The surface this nanobody covers on a bacterial DUF1232 domain-containing protein combines a largely hydrophobic helical patch, a few acidic side chains and the loop that ends the chain.

Target sequence: MEKTLQKFYDLLPESLRSVAARHSQSLDSATADYLRDELKAYRKQAAAESLKNNCIDIELVDRMIETLKRLLSDFNRFNDAEKMVISAATRYFLDSEDAQLDFSDRFGFDDDLAVLNAALLAIGKEDMIVVRA

Starting nanobody: QVQLQESGGGLVQPGGSLRLSCAASGFTDNYYVDSWVRQAPGEGREWVSSIVAINGRTYYADSVKGRFTIARDNVKNTLYLLMDSLKSDDTAVYYCARQHVLRPSIESWGQGTQVTVSS

All structures and binding outcomes here are computed predictions, untested by experiment. Numbering runs sequentially along each chain, with no antibody scheme, and residues belong to the binder unless marked as the target's.

The first mutant, p.Asn55Tyr, changes a CDR2 residue that grazes target Glu126 and Asp127. Predicted binding goes down, so the starting design stays. The tyrosine rests against target Asp127, and CDR3 even gains contacts, which leaves the loss unexplained.

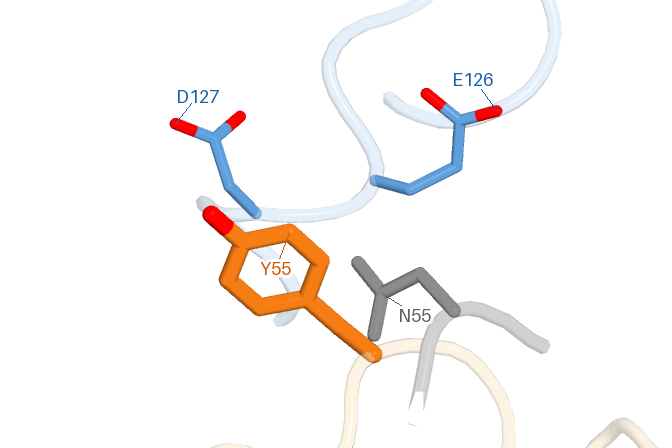
The p.Asn55Tyr substitution beside target Glu126 and Asp127, with the old side chain gray, the new one orange and target residues blue. Each close-up shows one of several predicted models, with close polar atoms joined by dashes; the description keeps to bonds found in a majority of the models.

Next come p.Tyr31Gly, p.Ile54Met and p.Glu107Asn. Tyr31 in CDR1 lies against target Leu11 and Leu121, Ile54 in CDR2 meets target Glu126, and Glu107 in CDR3 brushes target Phe107. Compared with the start, this mutant ranks far lower for predicted binding and is dropped. It cannot be placed reliably on the target. Stripping an aromatic ring from two leucines is one plausible cause.

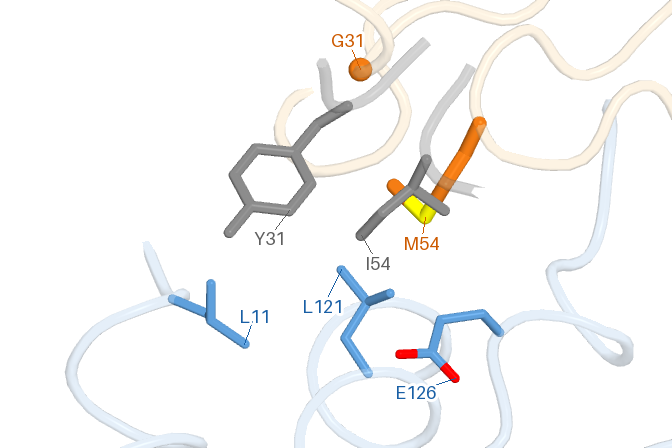
Substitutions p.Ile54Met and p.Tyr31Gly, with target Leu11, Leu121 and Glu126.

In CDR3, p.Gln99Glu is paired with p.Val101Ile. Gln99 hydrogen-bonds to the backbone of target Arg132, while Val101 touches target Ile129 and bonds through its own backbone to target Asn117. This binder is predicted to outperform the start, and both substitutions carry forward. Ile101 keeps the valine's contacts, whereas Glu99 loses the hydrogen bond. Fuller hydrophobic packing or a negative charge near the arginine could be responsible.

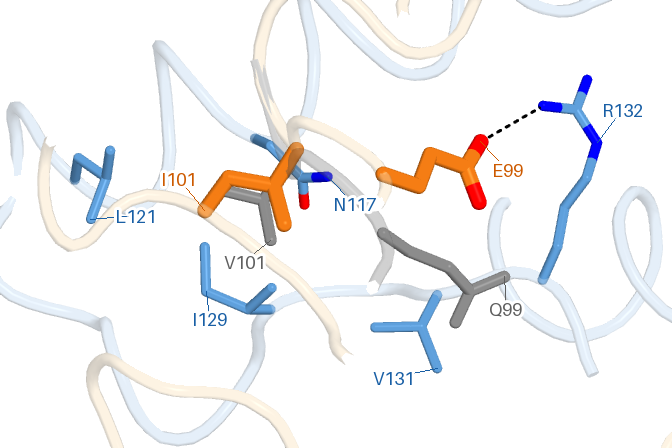
Substitutions p.Val101Ile and p.Gln99Glu, with target Asn117, Ile129 and Arg132.

The next mutant combines p.Val52Trp, at a CDR2 residue just reaching target Ile129 and Val131, with p.Ile101Asn, at the contact with target Asn117 and Ile129. Modelled binding falls sharply, and neither is kept. Trp52 packs against both of the valine's neighbors and Asn101 retains its contacts, but Asn55 and Arg57 lose hydrogen bonds to the target backbone. The bulky ring may displace CDR2, and a polar amide may suit target Ile129 poorly.

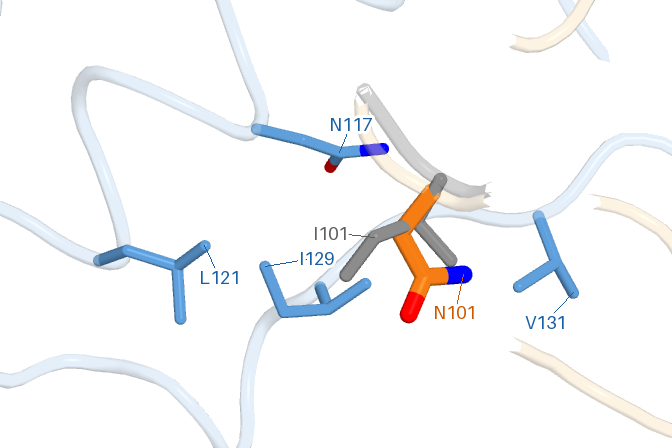
The p.Ile101Asn substitution among target Asn117, Leu121, Ile129 and Val131.

With p.Ile54Tyr and p.Glu99Leu, the changes fall on a contact with target Glu126 and a faint one with target Arg132, respectively. Against the best design so far, the pair ranks far lower for predicted binding. Tyr54 also reaches target Leu121, but Asn55 loses its bond to target Glu126 and Tyr59 leaves target Val131, suggesting a shifted CDR2.

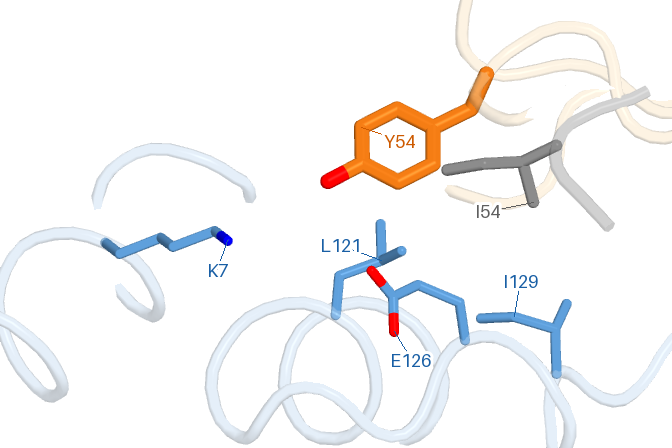
The p.Ile54Tyr substitution near target Lys7, Leu121, Glu126 and Ile129.

On its own, p.Val52Ile adds one carbon to the valine that skims target Ile129 and Val131. The mutant is expected to perform like the best design so far, so valine stays. Isoleucine sits more snugly against both residues, apparently to little benefit.

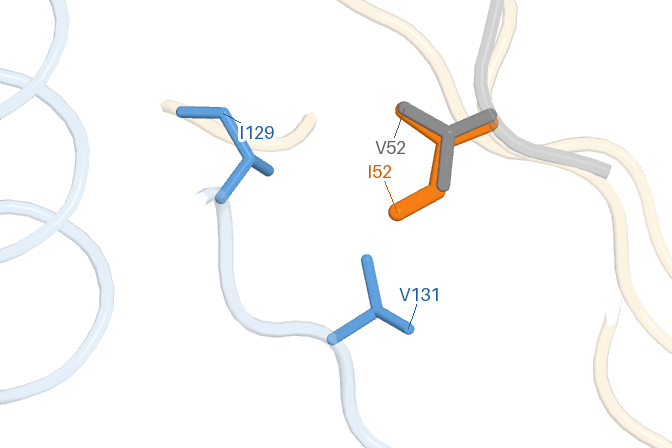
The p.Val52Ile substitution beside target Ile129 and Val131.

Another mutant carries p.Tyr59Met, p.Glu99Asp and p.Arg103Trp. Tyr59 in CDR2 leans on target Val131, and Glu99 grazes target Arg132. Arg103 in CDR3 touches target Pro13 and hydrogen-bonds to the backbone of target Leu11. Computed binding drops, and the set is discarded. Met59 keeps its contact, Asp99 has no lasting one, and Trp103 holds the proline but loses the bond. Pro104 also leaves target Leu113 and Ala114, so CDR3 may be less well seated.

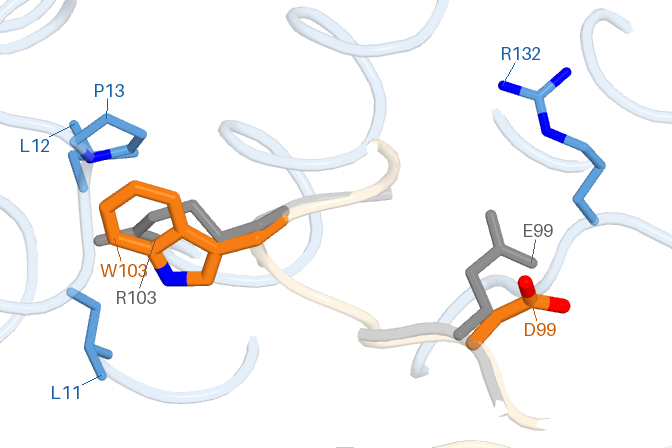
Substitutions p.Arg103Trp and p.Glu99Asp, with target Leu11, Pro13 and Arg132.

Then p.Val33Tyr alters a CDR1 contact with target Val131, while p.Ile101Thr alters the residue against target Asn117 and Ile129. The mutant ranks far below the best design so far for predicted binding, with no dependable bound arrangement. Added polarity at 101 may contribute, though the tyrosine's effect cannot be separated.

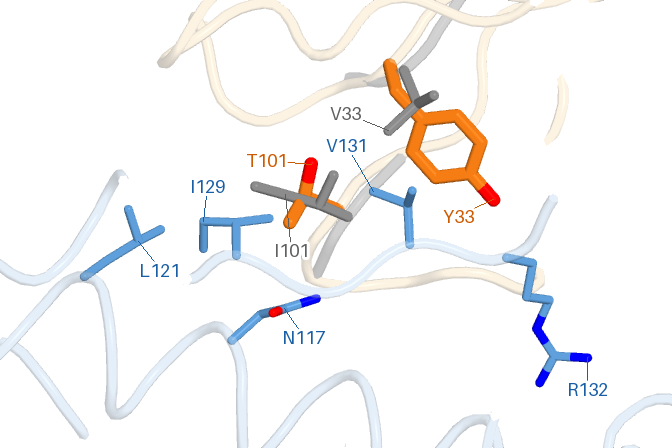
Substitutions p.Ile101Thr and p.Val33Tyr, with target Asn117, Ile129 and Val131.

The single substitution p.Ile101Glu puts a charge at that same contact with target Asn117 and Ile129. This binder is predicted to underperform the best design so far by a wide margin, and its placement is uncertain. Burying a carboxylate against hydrophobic side chains is costly, and a need for a nonpolar residue here would also fit the asparagine and threonine mutants.

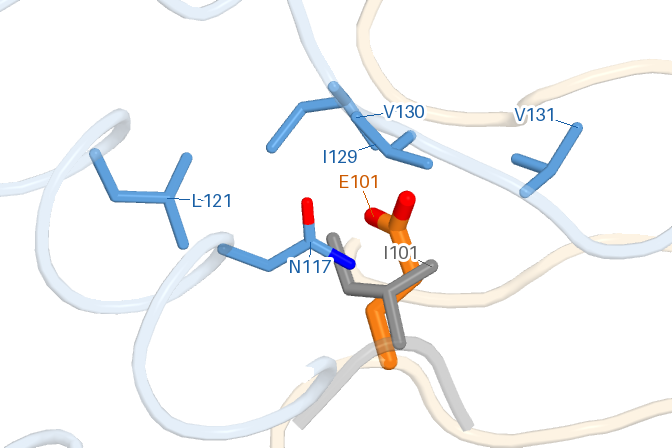
The p.Ile101Glu mutant laid onto the earlier design's pose, near target Asn117, Leu121, Ile129 and Val131.

In CDR2, p.Arg57Gly removes an arginine that hydrogen-bonds to the backbone of target Asp127. Predicted binding stays put, and arginine is retained. Glycine makes no stable contact, so that bond seems dispensable.

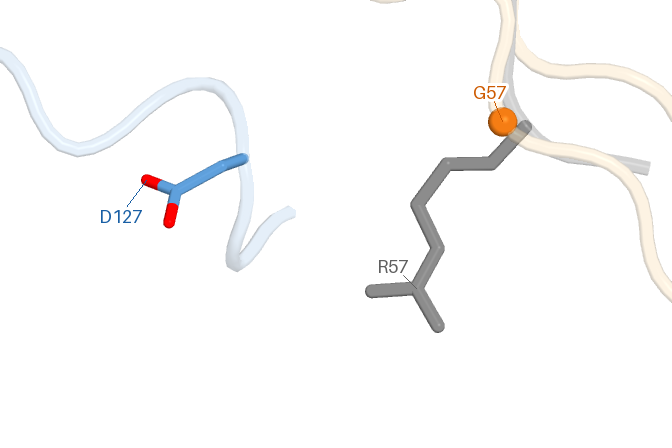
The p.Arg57Gly substitution beside target Asp127.

The same loop takes p.Ile54Leu, p.Arg57Tyr and p.Tyr59His, at residues touching target Glu126, Asp127 and Val131, respectively. The mutant ranks level with the best design so far for computed binding and is not adopted. Leu54 only brushes target Leu121, while Tyr57 and His59 rest on target Asp127 and Val131. This edge of the interface appears to tolerate some variety.

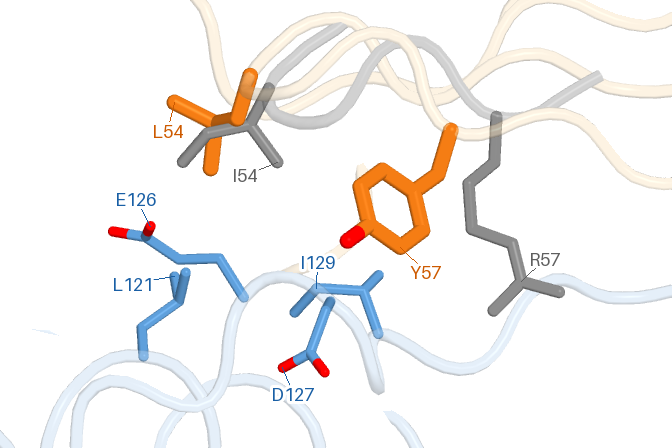
Substitutions p.Ile54Leu and p.Arg57Tyr, with target Leu121, Glu126 and Asp127.

Back in CDR3, p.Ser105Gly trims a serine in glancing contact with target Asp110. This binder is predicted to outperform the best design so far and takes its place. Gly105 lightly touches target Asp110 and Arg132, Val52 settles onto target Val131, and Tyr31 leaves target Leu11. Glycine allows backbone angles that other residues resist, which may let the loop seat more comfortably.

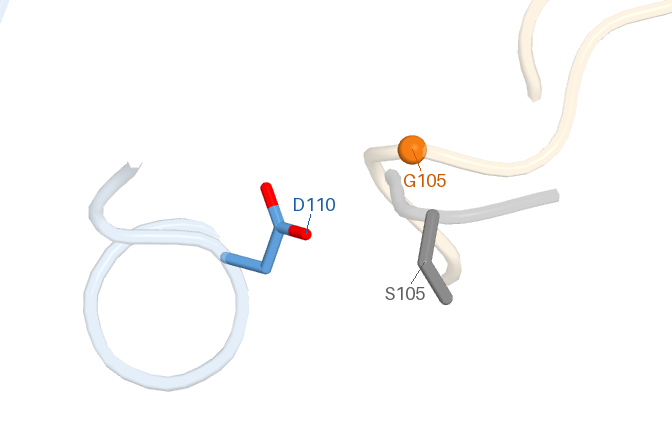
The p.Ser105Gly substitution beside target Asp110.

On that background come p.Val33Trp, p.Arg57Lys and p.Glu107Arg. Val33 touches target Val131, Arg57 now only grazes target Asp127, and Glu107 has no consistent partner. Predicted binding goes up, and all three carry forward. Trp33 spans target Val131 and Arg132 and hydrogen-bonds to the latter's backbone. Lys57 and Arg107 bond to the backbones of target Asp127 and Ala133, respectively. A firmer hold on the target's tail is a likely reason, though no one substitution can take the credit.

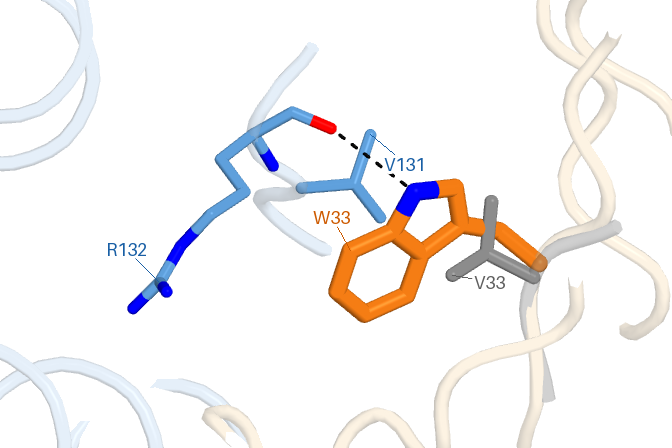
The p.Val33Trp substitution beside target Val131 and Arg132.

The pair p.Trp33Ile and p.Ile54Tyr replaces the ring on target Val131 and Arg132 and the isoleucine on target Glu126. Measured only by prediction, it ranks far below the best design so far. Ile33 touches just target Val131, Tyr54 moves to target Ile129, and Asn55 and Arg107 lose their hydrogen bonds. Both the tail contact and CDR2 seem disturbed.

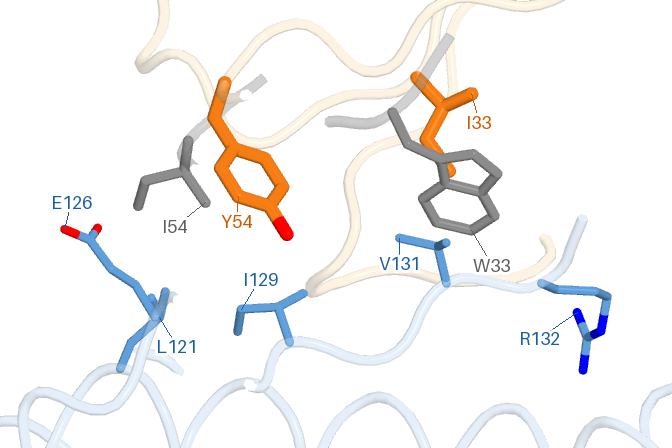
Substitutions p.Ile54Tyr and p.Trp33Ile, with target Glu126, Ile129, Val131 and Arg132.

Next are p.Ile54Leu, p.Tyr59Lys and p.Gly105Asp. Ile54 meets target Glu126, Tyr59 now skims target Val131, and Gly105 brushes target Asp110 and Arg132. This binder is predicted to fall well short of the best design so far. Leu54 keeps its contact, but Lys59 lies near the like-charged target Arg63, and Asp105 grazes the acidic target Asp110. Trp33 and Arg107 lose their hydrogen bonds. Charge repulsion and lost glycine flexibility are both plausible causes.

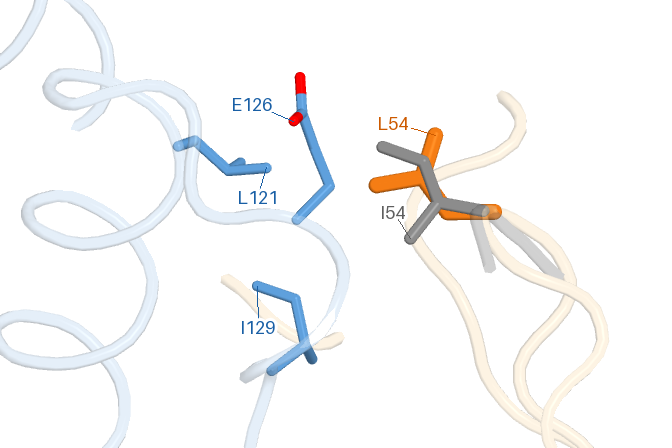
The p.Ile54Leu substitution near target Leu121, Glu126 and Ile129.

Another mutant joins p.Trp33Gln to p.Asn55Tyr. Trp33 covers target Val131 and Arg132, while Asn55 bonds to the backbone of target Glu126 and touches target Asp127. Modelled binding drops steeply, and neither is kept. Gln33 still bonds to target Arg132 but no longer packs against it, and both Tyr55 and Arg107 lack the earlier hydrogen bonds. The tryptophan's broad face may matter, although tyrosine at 55 is also unfavorable alone in the starting design.

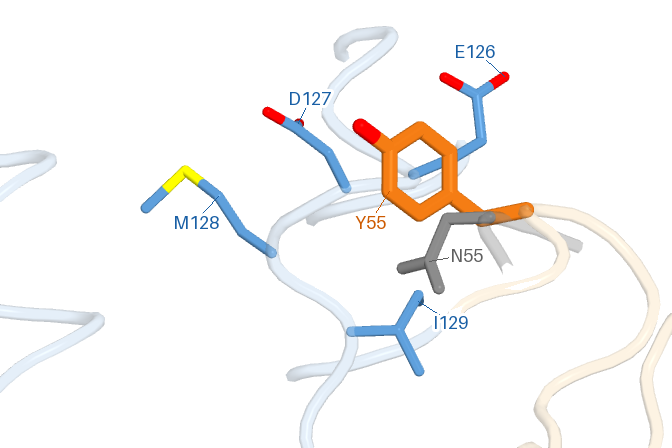
The p.Asn55Tyr substitution near target Glu126, Asp127, Met128 and Ile129.

The best design overall carries p.Val33Trp, p.Arg57Lys, p.Gln99Glu, p.Val101Ile, p.Ser105Gly and p.Glu107Arg. It ranks far above the start for predicted binding, with a confidently modelled interface.

Final nanobody: QVQLQESGGGLVQPGGSLRLSCAASGFTDNYYWDSWVRQAPGEGREWVSSIVAINGKTYYADSVKGRFTIARDNVKNTLYLLMDSLKSDDTAVYYCAREHILRPGIRSWGQGTQVTVSS

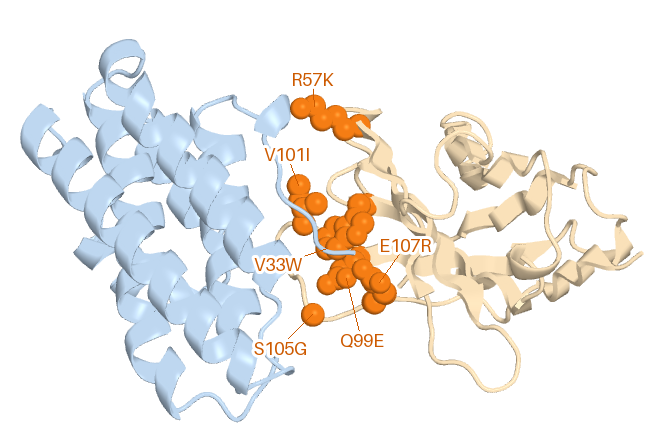
The whole final complex, with the target pale blue, the binder pale orange and side chains that differ from the start as orange spheres.

For this target, the predictions favor a hydrophobic center. Ile101 lies on target Ile129 and bonds through its backbone to target Asn117. Leu102 covers target Leu11, Asn117, Ala118 and Leu121, Pro104 meets target Asp110, Leu113 and Ala114, and Tyr31 adds a ring against target Leu121. The case for Leu102 and Pro104 rests on contacts alone, since neither is varied. Beside them, flexible glycine is preferred at 105.

Around that center, the favored design holds the target's tail with Trp33, framework Trp47, a compact aliphatic residue at 52 and Arg107, while Asn55 bonds to the backbone of target Glu126. Position 57 is forgiving. The predictions argue against charge at 101 and tyrosine at 55. Less certainly, because these come with other substitutions, they also disfavor neutral polar residues at 101, large aromatics at 52 or 54, removing the rings at 31 or 33, and placing like charges near target Arg63 or Asp110.